Designing a minibinder for an Oceanospirillaceae thioesterase domain-containing protein

The target is a thioesterase domain-containing protein from Oceanospirillaceae.

Target sequence: MNCNQLTDFLADVYPQFEGQVTEVTTDYALLRQPVDNSHLRPGGTVSGPTMMALADVALYVAILSRIGPEALTVTTDFTCHFLNKPAADAALVAKATLLKLGKRLVIGEVELYSEGQDSPVAHVVGTYSVPPRR

Starting binder sequence: SRLTARMRPVTIDDKQYVTFEFTDDNGTYEFIFDKDGDVVYASRRNEAYTFALFFARELFFLFSPFLFFR

All structures and binding effects described here are predicted by computation rather than measured in a laboratory.

Mutant 1. What does Met7Ile + Asp24Asn do to the starting binder?

Result: Predicted affinity increases, and this mutant becomes the current lead. On the binder's first strand, Ile7 keeps methionine's backbone hydrogen bond to target Phe78 and adds packing against that residue. Loop position 24 has no lasting target contact before or after, so the branched, strand-friendly isoleucine is the likelier contributor, though it is not tested alone.

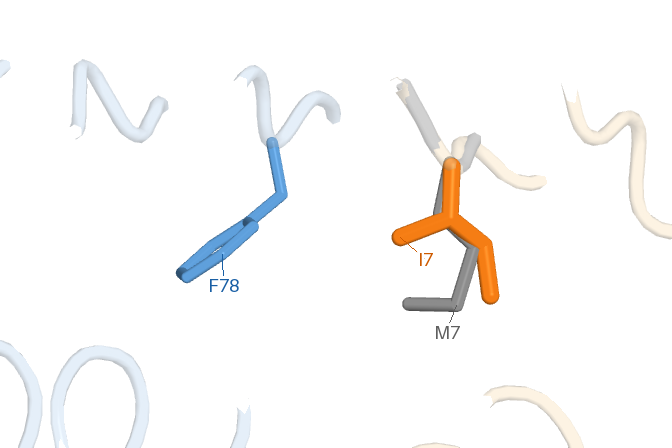
Met7Ile beside target Phe78, with the old side chain in gray, the new one in orange and the target in blue. Only one of the repeated predictions is pictured each time, with dashes for its possible hydrogen bonds; only those that persist from model to model count as bonds in the text.

Mutant 2. How does Ala5Ser + Phe55Tyr + Glu58Asp + Leu59Ile compare with the current lead?

Result: It ranks lower. In the binder's helix, Phe55 lies against target Gly48, Pro49, Met52 and Phe82, whereas Tyr55 reaches only Pro49. The other mutated positions keep their partners. Tyrosine's hydroxyl may suit this largely nonpolar patch poorly, but its effect cannot be separated from the rest.

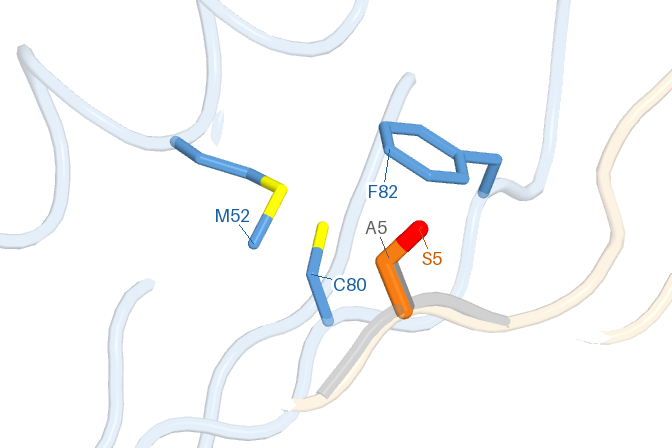
Ala5Ser near target Met52, Cys80 and Phe82.

Mutant 3. What happens with Phe63Met + Pro65Phe, both in the binder's helix?

Result: The pair is computed to be favorable and is carried forward. Pro65 only grazes target Gln16, while Phe65 rests against target Val13 and Tyr14. Met63 retains target Asp56 and Phe78 but gives up Met52, and binder Glu58 gains a hydrogen bond to target Ser47. Burying more nonpolar surface under the new ring is a plausible explanation, although either mutation could contribute.

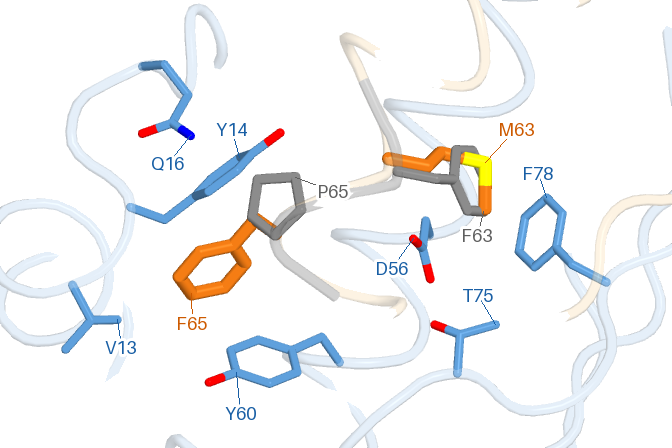
Phe63Met + Pro65Phe among target residues including Val13, Tyr14, Asp56 and Phe78.

Mutant 4. Where does Arg8Pro + Phe55Tyr + Leu62Ile + Phe65Ile rank?

Result: It ranks far lower than the current lead. No reliable binding arrangement emerges, so the new contacts are unknown. Proline may distort the strand where binder Arg8 meets target Asp77, while the other mutations all alter the helix's nonpolar contact face.

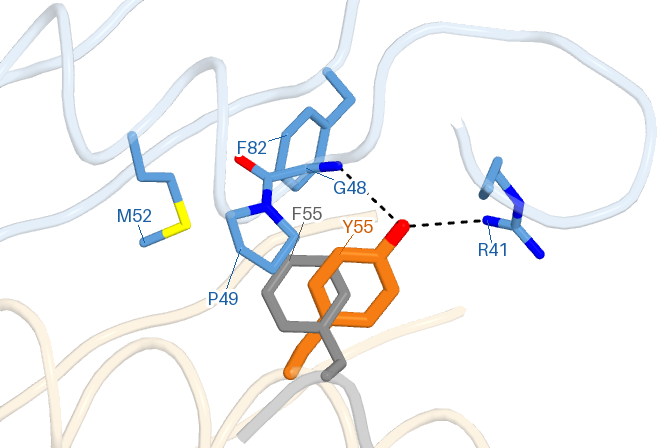
Phe55Tyr with target Gly48, Pro49, Met52 and Phe82.

Mutant 5. How does Ile7Leu + Met63Leu affect predicted affinity?

Result: It decreases sharply. Binder Leu7 keeps the backbone hydrogen bond to target Phe78 but loses the packing, and binder Leu63 trades Phe78 for target Ala53. Both replacements are hydrophobic, which suggests that side-chain shape matters where the strand and helix converge on this target ring.

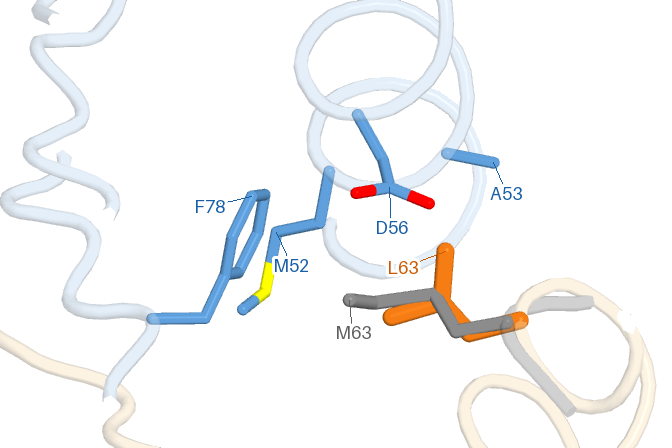
Met63Leu near target Met52, Ala53, Asp56 and Phe78.

Mutant 6. What follows from Ile7Gln + Phe55Asn?

Result: The mutant comes out far behind in the prediction and cannot be placed on the target with confidence. Polar amides replace the side chains that cover target Phe78 and the patch around target Met52. They probably shed water at a cost that these nonpolar surfaces cannot repay.

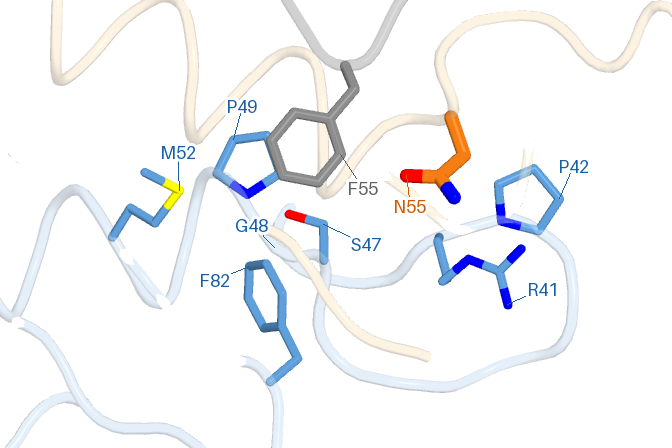
Phe55Asn near target Pro49, Met52 and Phe82, with the mutant laid onto the earlier design's pose.

Mutant 7. How does Leu3Ala + Glu58Arg fare?

Result: It ranks about level with the current lead, which stays in place. Binder Ala3 keeps the backbone hydrogen bond to target Phe82 without leucine's packing, and binder Ala5 now touches that residue, perhaps compensating. Binder Arg58 loses the hydrogen bond to target Ser47 but stays against Pro49. Neither original side chain appears essential here.

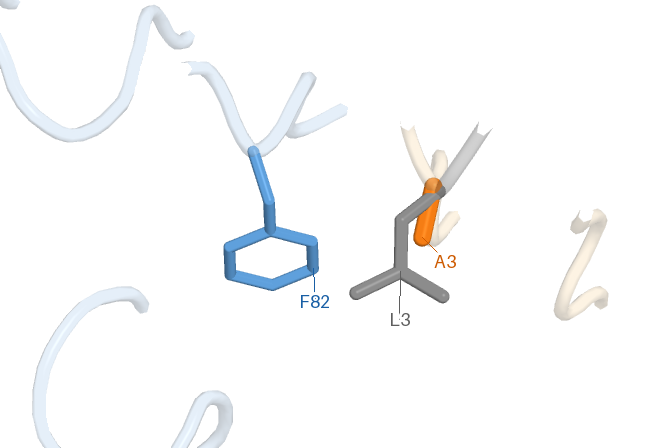
Leu3Ala beside target Phe82.

Mutant 8. What is the effect of Thr11Val + Val39Leu + Ala52Leu + Phe68Gly?

Result: The mutant ranks higher and becomes the current lead. Binder positions 11 (strand), 39 (loop) and 52 (helix) make no persistent target contact in either form, and loop position 68 only skims target Val74 either way. Binder Phe65 gains contact with target Tyr60, while some contacts with target Val74 and Thr75 disappear. These changes do not clearly explain the gain, which may arise within the binder's own fold.

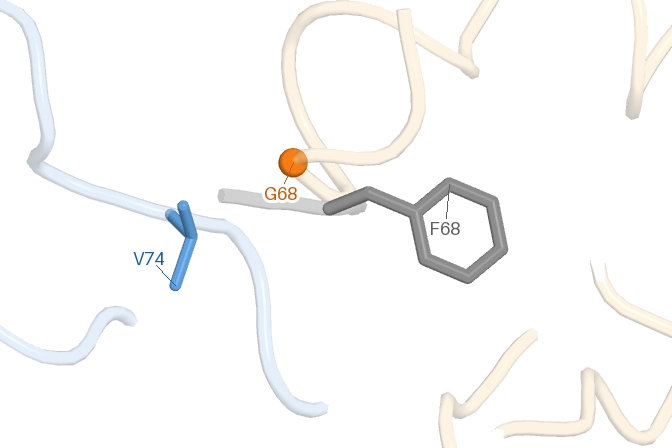
Phe68Gly beside target Val74.

Mutant 9. What does the prediction make of Leu3Ile + Arg6Leu + Phe65Met + Phe66His?

Result: The combination is computed to be strongly unfavorable. On the binder's strand, Ile3 preserves leucine's contacts, but uncharged Leu6 cannot form arginine's salt bridge to target Asp77. In the helix, Met65 loses target Val13 and Tyr60, and His66 loses target Val57 while hydrogen bonding to Asp56. Lost charge pairing and reduced nonpolar coverage may both count.

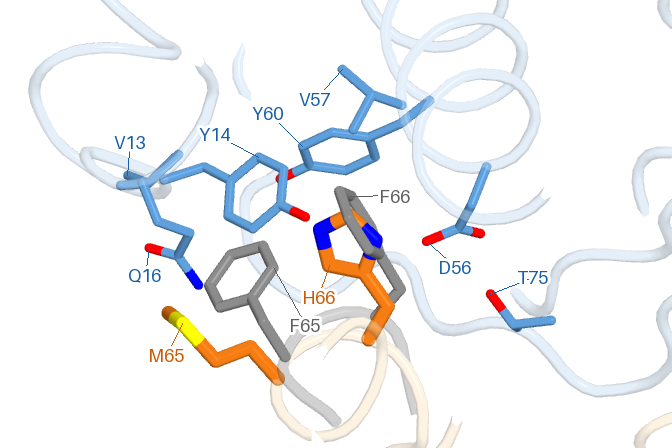
Phe65Met + Phe66His with target Val13, Tyr14, Asp56, Val57 and Tyr60.

Mutant 10. How does Ala5Ser + Pro9Ala, both on the binder's first strand, compare?

Result: It ranks far lower. Like alanine, Ser5 touches target Met52 and bonds to the backbone of Cys80. Ala9 exchanges proline's packing against target Thr76 for a backbone hydrogen bond. The contacts offer little explanation; a hydroxyl beside methionine or the loss of proline's rigidity might be responsible.

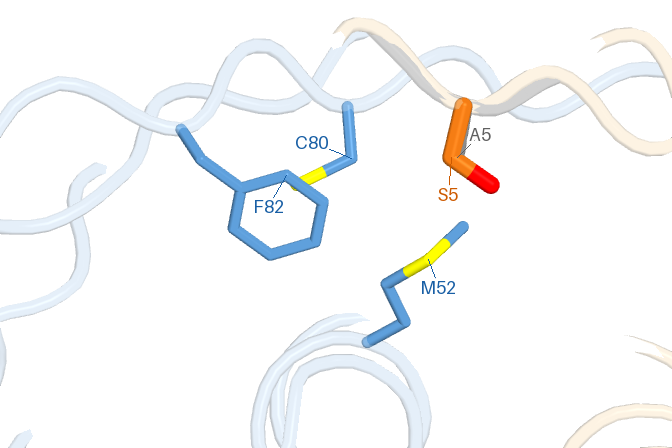
Ala5Ser with target Met52, Cys80 and Phe82.

Mutant 11. What happens with Glu58Gln + Phe66Tyr?

Result: Predicted affinity decreases greatly. Binder Phe66 nestles among target Tyr14, Asp56, Val57 and Tyr60 and makes a backbone hydrogen bond to Thr75. Of these, Tyr66 retains only Asp56. Binder Gln58 loses the bond to target Ser47, but mutant 7 tolerates that loss, so a poor fit for the added hydroxyl seems the likelier cause.

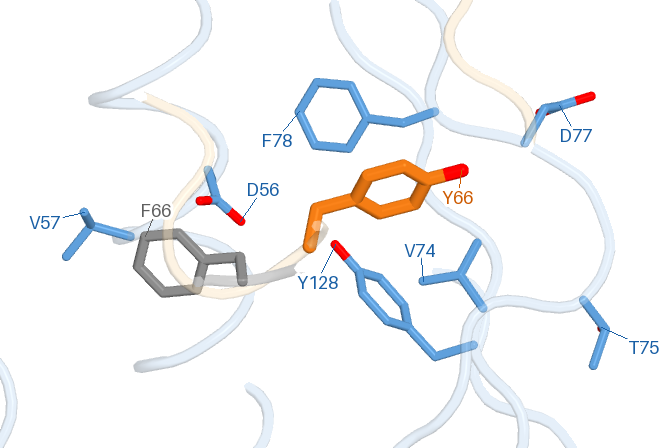
Phe66Tyr near target Asp56, Val57, Thr75 and Phe78.

Mutant 12. Where does Phe55Leu + Phe66Thr stand against the current lead?

Result: It comes out behind in the prediction. Binder Leu55 holds on to target Pro49 alone. Binder Thr66 adds hydrogen bonds to target Asp56 and Thr75 but no longer reaches Tyr14 or Val57. The polar bonds may offset only part of the cost of removing both rings.

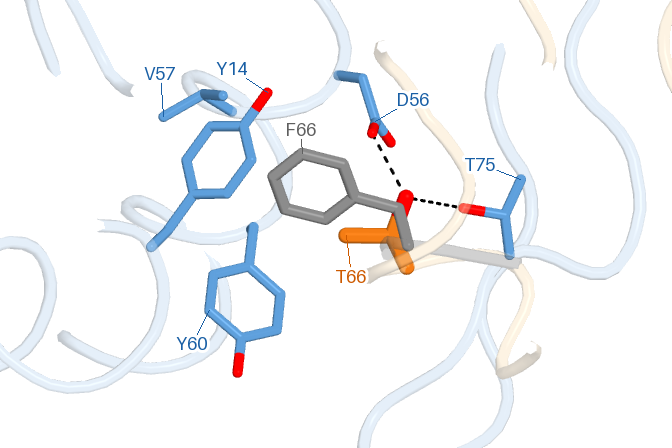
Phe66Thr with target Tyr14, Asp56, Val57, Tyr60 and Thr75.

Mutant 13. How does Leu3Ala + Phe55Tyr + Glu58Arg + Phe65Leu fare?

Result: It ranks much lower. Binder Tyr55 loses target Met52 and Phe82, and the smaller binder Leu65 keeps target Tyr14 without Val13 or Tyr60. The other two mutations shed the same contacts as in mutant 7, where they are roughly neutral together on an earlier lead. That points toward positions 55 and 65 without distinguishing between them.

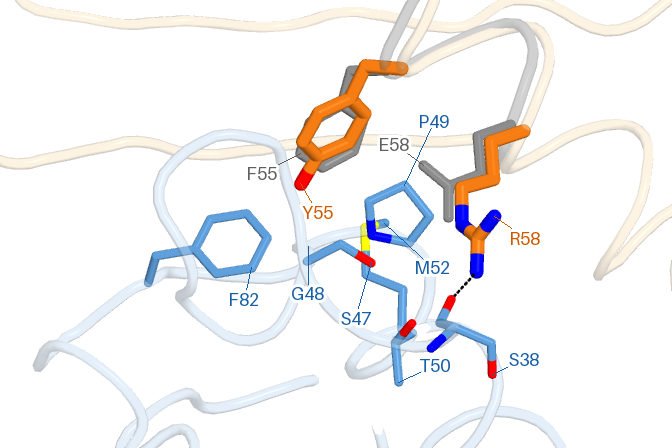
Phe55Tyr + Glu58Arg near target Ser47, Gly48, Pro49, Met52 and Phe82.

Mutant 14. What is the effect of Ala5Phe + Arg8Tyr + Phe55Tyr + Leu62Met?

Result: The set is computed to be highly unfavorable. Binder positions 5, 8 and 62 keep their target partners. Binder Tyr55 hydrogen bonds to the backbone of target Gly48, yet again loses Met52 and Phe82. That loss may contribute, as may the extra bulk at position 5 or the removal of a positive charge beside target Asp77.

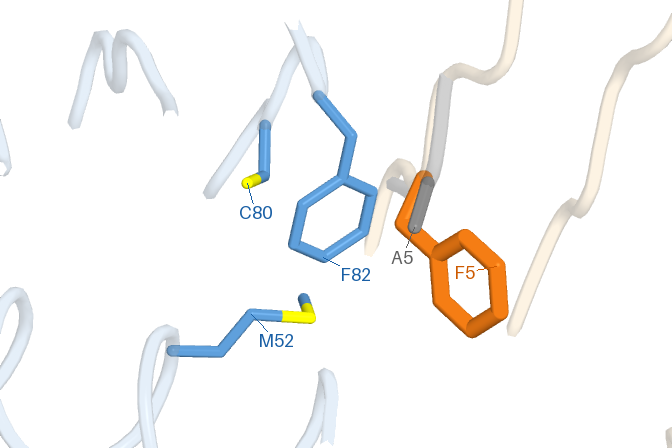
Ala5Phe beside target Met52, Cys80 and Phe82.

Mutant 15. What follows from Phe55Thr + Leu59Asp + Leu62Met + Phe66Lys, all in the binder's helix?

Result: Predicted affinity decreases steeply, and the modelled complex is too uncertain to assign contacts. In the current lead, Phe55, Leu59 and Leu62 gather around target Pro49, while Phe66 lies by target Val57. Polar and charged side chains probably disrupt this hydrophobic face.

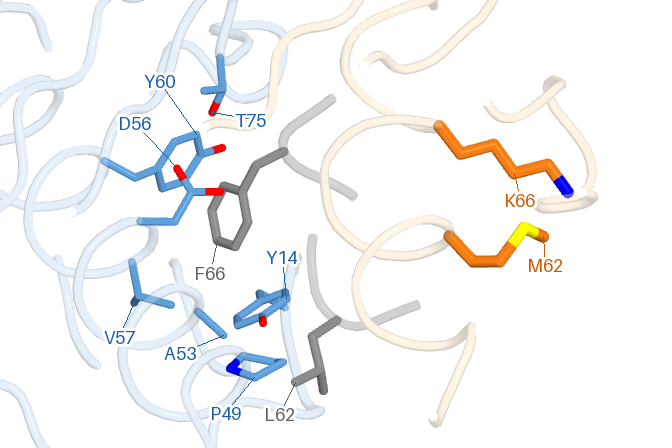
Leu62Met + Phe66Lys near target Pro49, Ala53, Asp56 and Tyr60, with the mutant laid onto the earlier design's pose.

Mutant 16. Where does Arg8Met + Phe51Ala + Phe55Met + Glu58Leu rank?

Result: It ranks far lower, and the binder shifts on the target. Binder Met8 leaves target Asp77, Met55 loses target Gly48 and Phe82, and Leu58 cannot bond to target Ser47. Binder position 51 remains marginal. The strand pairing also slips, with binder Ser1 replacing Leu3 opposite target Phe82. The original side chains may collectively help keep the strand in register.

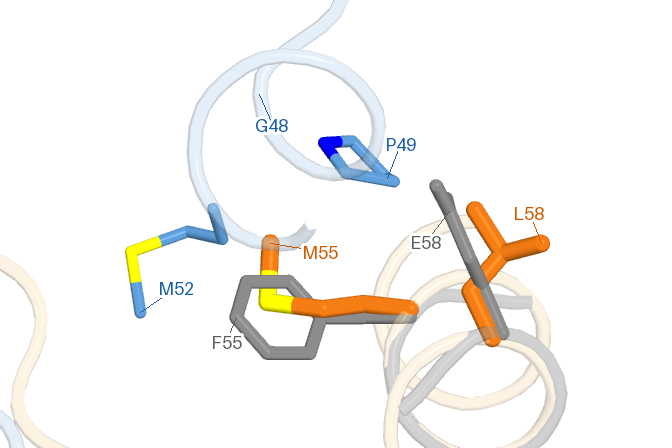
Phe55Met + Glu58Leu near target Gly48, Pro49 and Met52, with the old binder laid onto the new pose.

Mutant 17. What does Thr4Phe + Phe66Lys do?

Result: It puts the binder far behind in the prediction. On the strand, Phe4 touches target Thr79 and His81 but lacks threonine's hydrogen bond to His81. Binder Lys66 loses target Tyr14 and Val57 and forms no salt bridge despite touching Asp56. Neighboring binder Phe65 also loses target Val13 and Tyr60, suggesting that the adjacent phenylalanines support each other's placement.

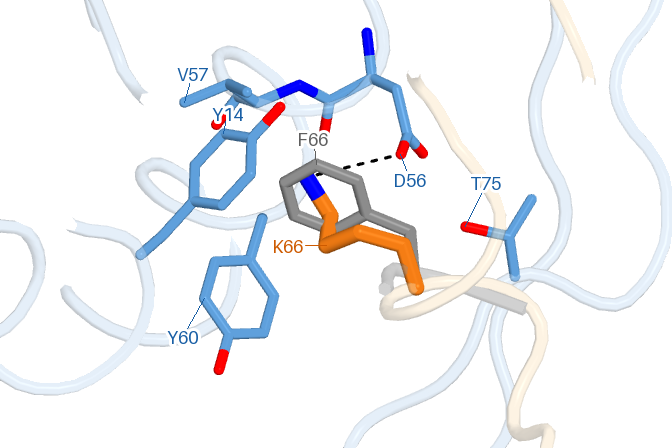
Phe66Lys with target Tyr14, Asp56, Val57, Tyr60 and Thr75.

Mutant 18. How does Leu3Ala + Phe55Leu + Leu62Ile + Phe66Trp affect predicted affinity?

Result: It decreases by a wide margin. Binder Trp66 keeps phenylalanine's partners and adds hydrogen bonds to target Asp56 and Thr75, and Ile62 preserves leucine's contacts. However, binder Ala3 and Leu55 both stop packing against target Phe82, Leu55 also loses target Gly48 and Met52, and binder Phe65 loses target Val13 and Tyr60. These losses appear to outweigh the added bonds.

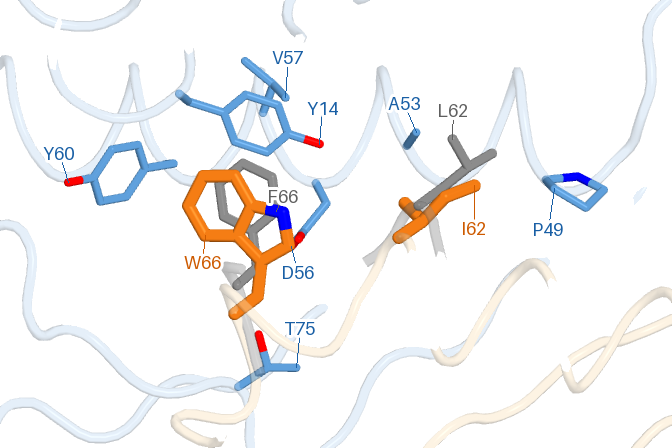
Leu62Ile + Phe66Trp near target Tyr14, Pro49, Ala53, Asp56 and Tyr60.

Mutant 19. What happens with Thr4Leu + Leu59Phe?

Result: The pair is computed to be strongly unfavorable. Binder Leu4 still touches target His81 but cannot form threonine's hydrogen bond. The larger binder Phe59 extends to target Phe78, while binder Met63 loses that contact. The missing bond, crowding around Phe78, or both could explain the drop.

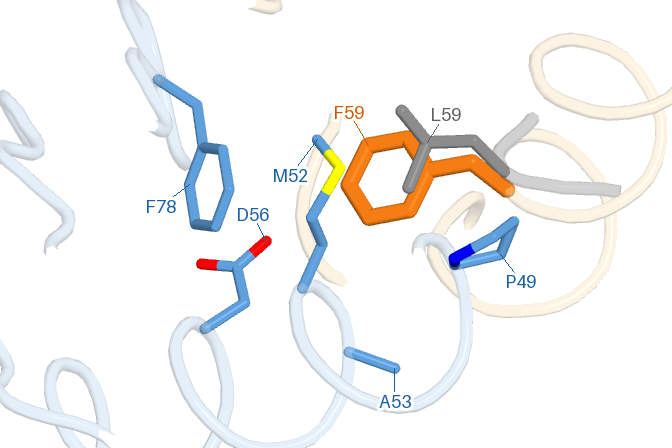
Leu59Phe with target Pro49, Met52 and Phe78.

The best design overall is mutant 8, which ranks far higher than the starting binder and has a confidently predicted interface. It carries Met7Ile + Thr11Val + Asp24Asn + Val39Leu + Ala52Leu + Phe63Met + Pro65Phe + Phe68Gly.

Final binder sequence: SRLTARIRPVVIDDKQYVTFEFTNDNGTYEFIFDKDGDLVYASRRNEAYTFLLFFARELFFLMSFFLGFR

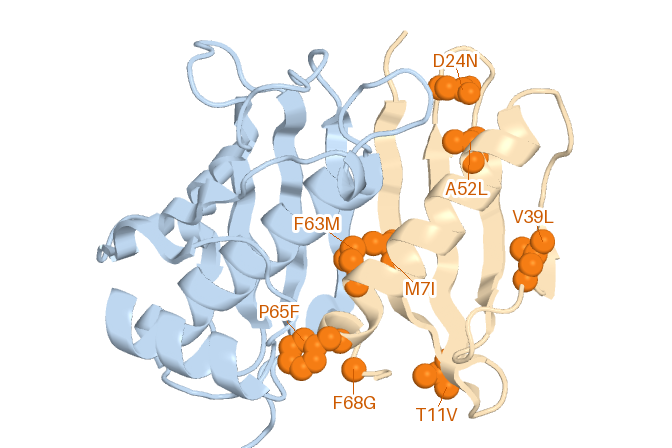
The final complex, with the target in pale blue, the binder in pale orange and side chains that differ from the start as orange spheres.

The predictions favor a binder that combines a paired strand with a hydrophobic helix, though the preference at each position is inferred from grouped mutations. Binder positions 3, 5 and 7 make backbone hydrogen bonds to target Phe82, Cys80 and Phe78. The favored strand has a small, nonpolar Ala5, a branched Ile7 and a rigid Pro9, with Thr4 hydrogen bonding to target His81 and the positive Arg6 and Arg8 beside target Asp77.

On the helix, the predictions favor Phe55, Leu59 and Leu62 around target Pro49, a flexible Met63 against target Phe78, and aromatic Phe65 and Phe66 against target Tyr14 and Tyr60. Binder positions 3 and 58 appear more tolerant, and positions outside the interface are worth exploring.

They argue against polar or charged groups on the helix's nonpolar face, and against giving up packing in exchange for hydrogen bonds. Every mutant that replaces binder Phe55 or Phe66 ranks lower, even when the replacement is another aromatic residue.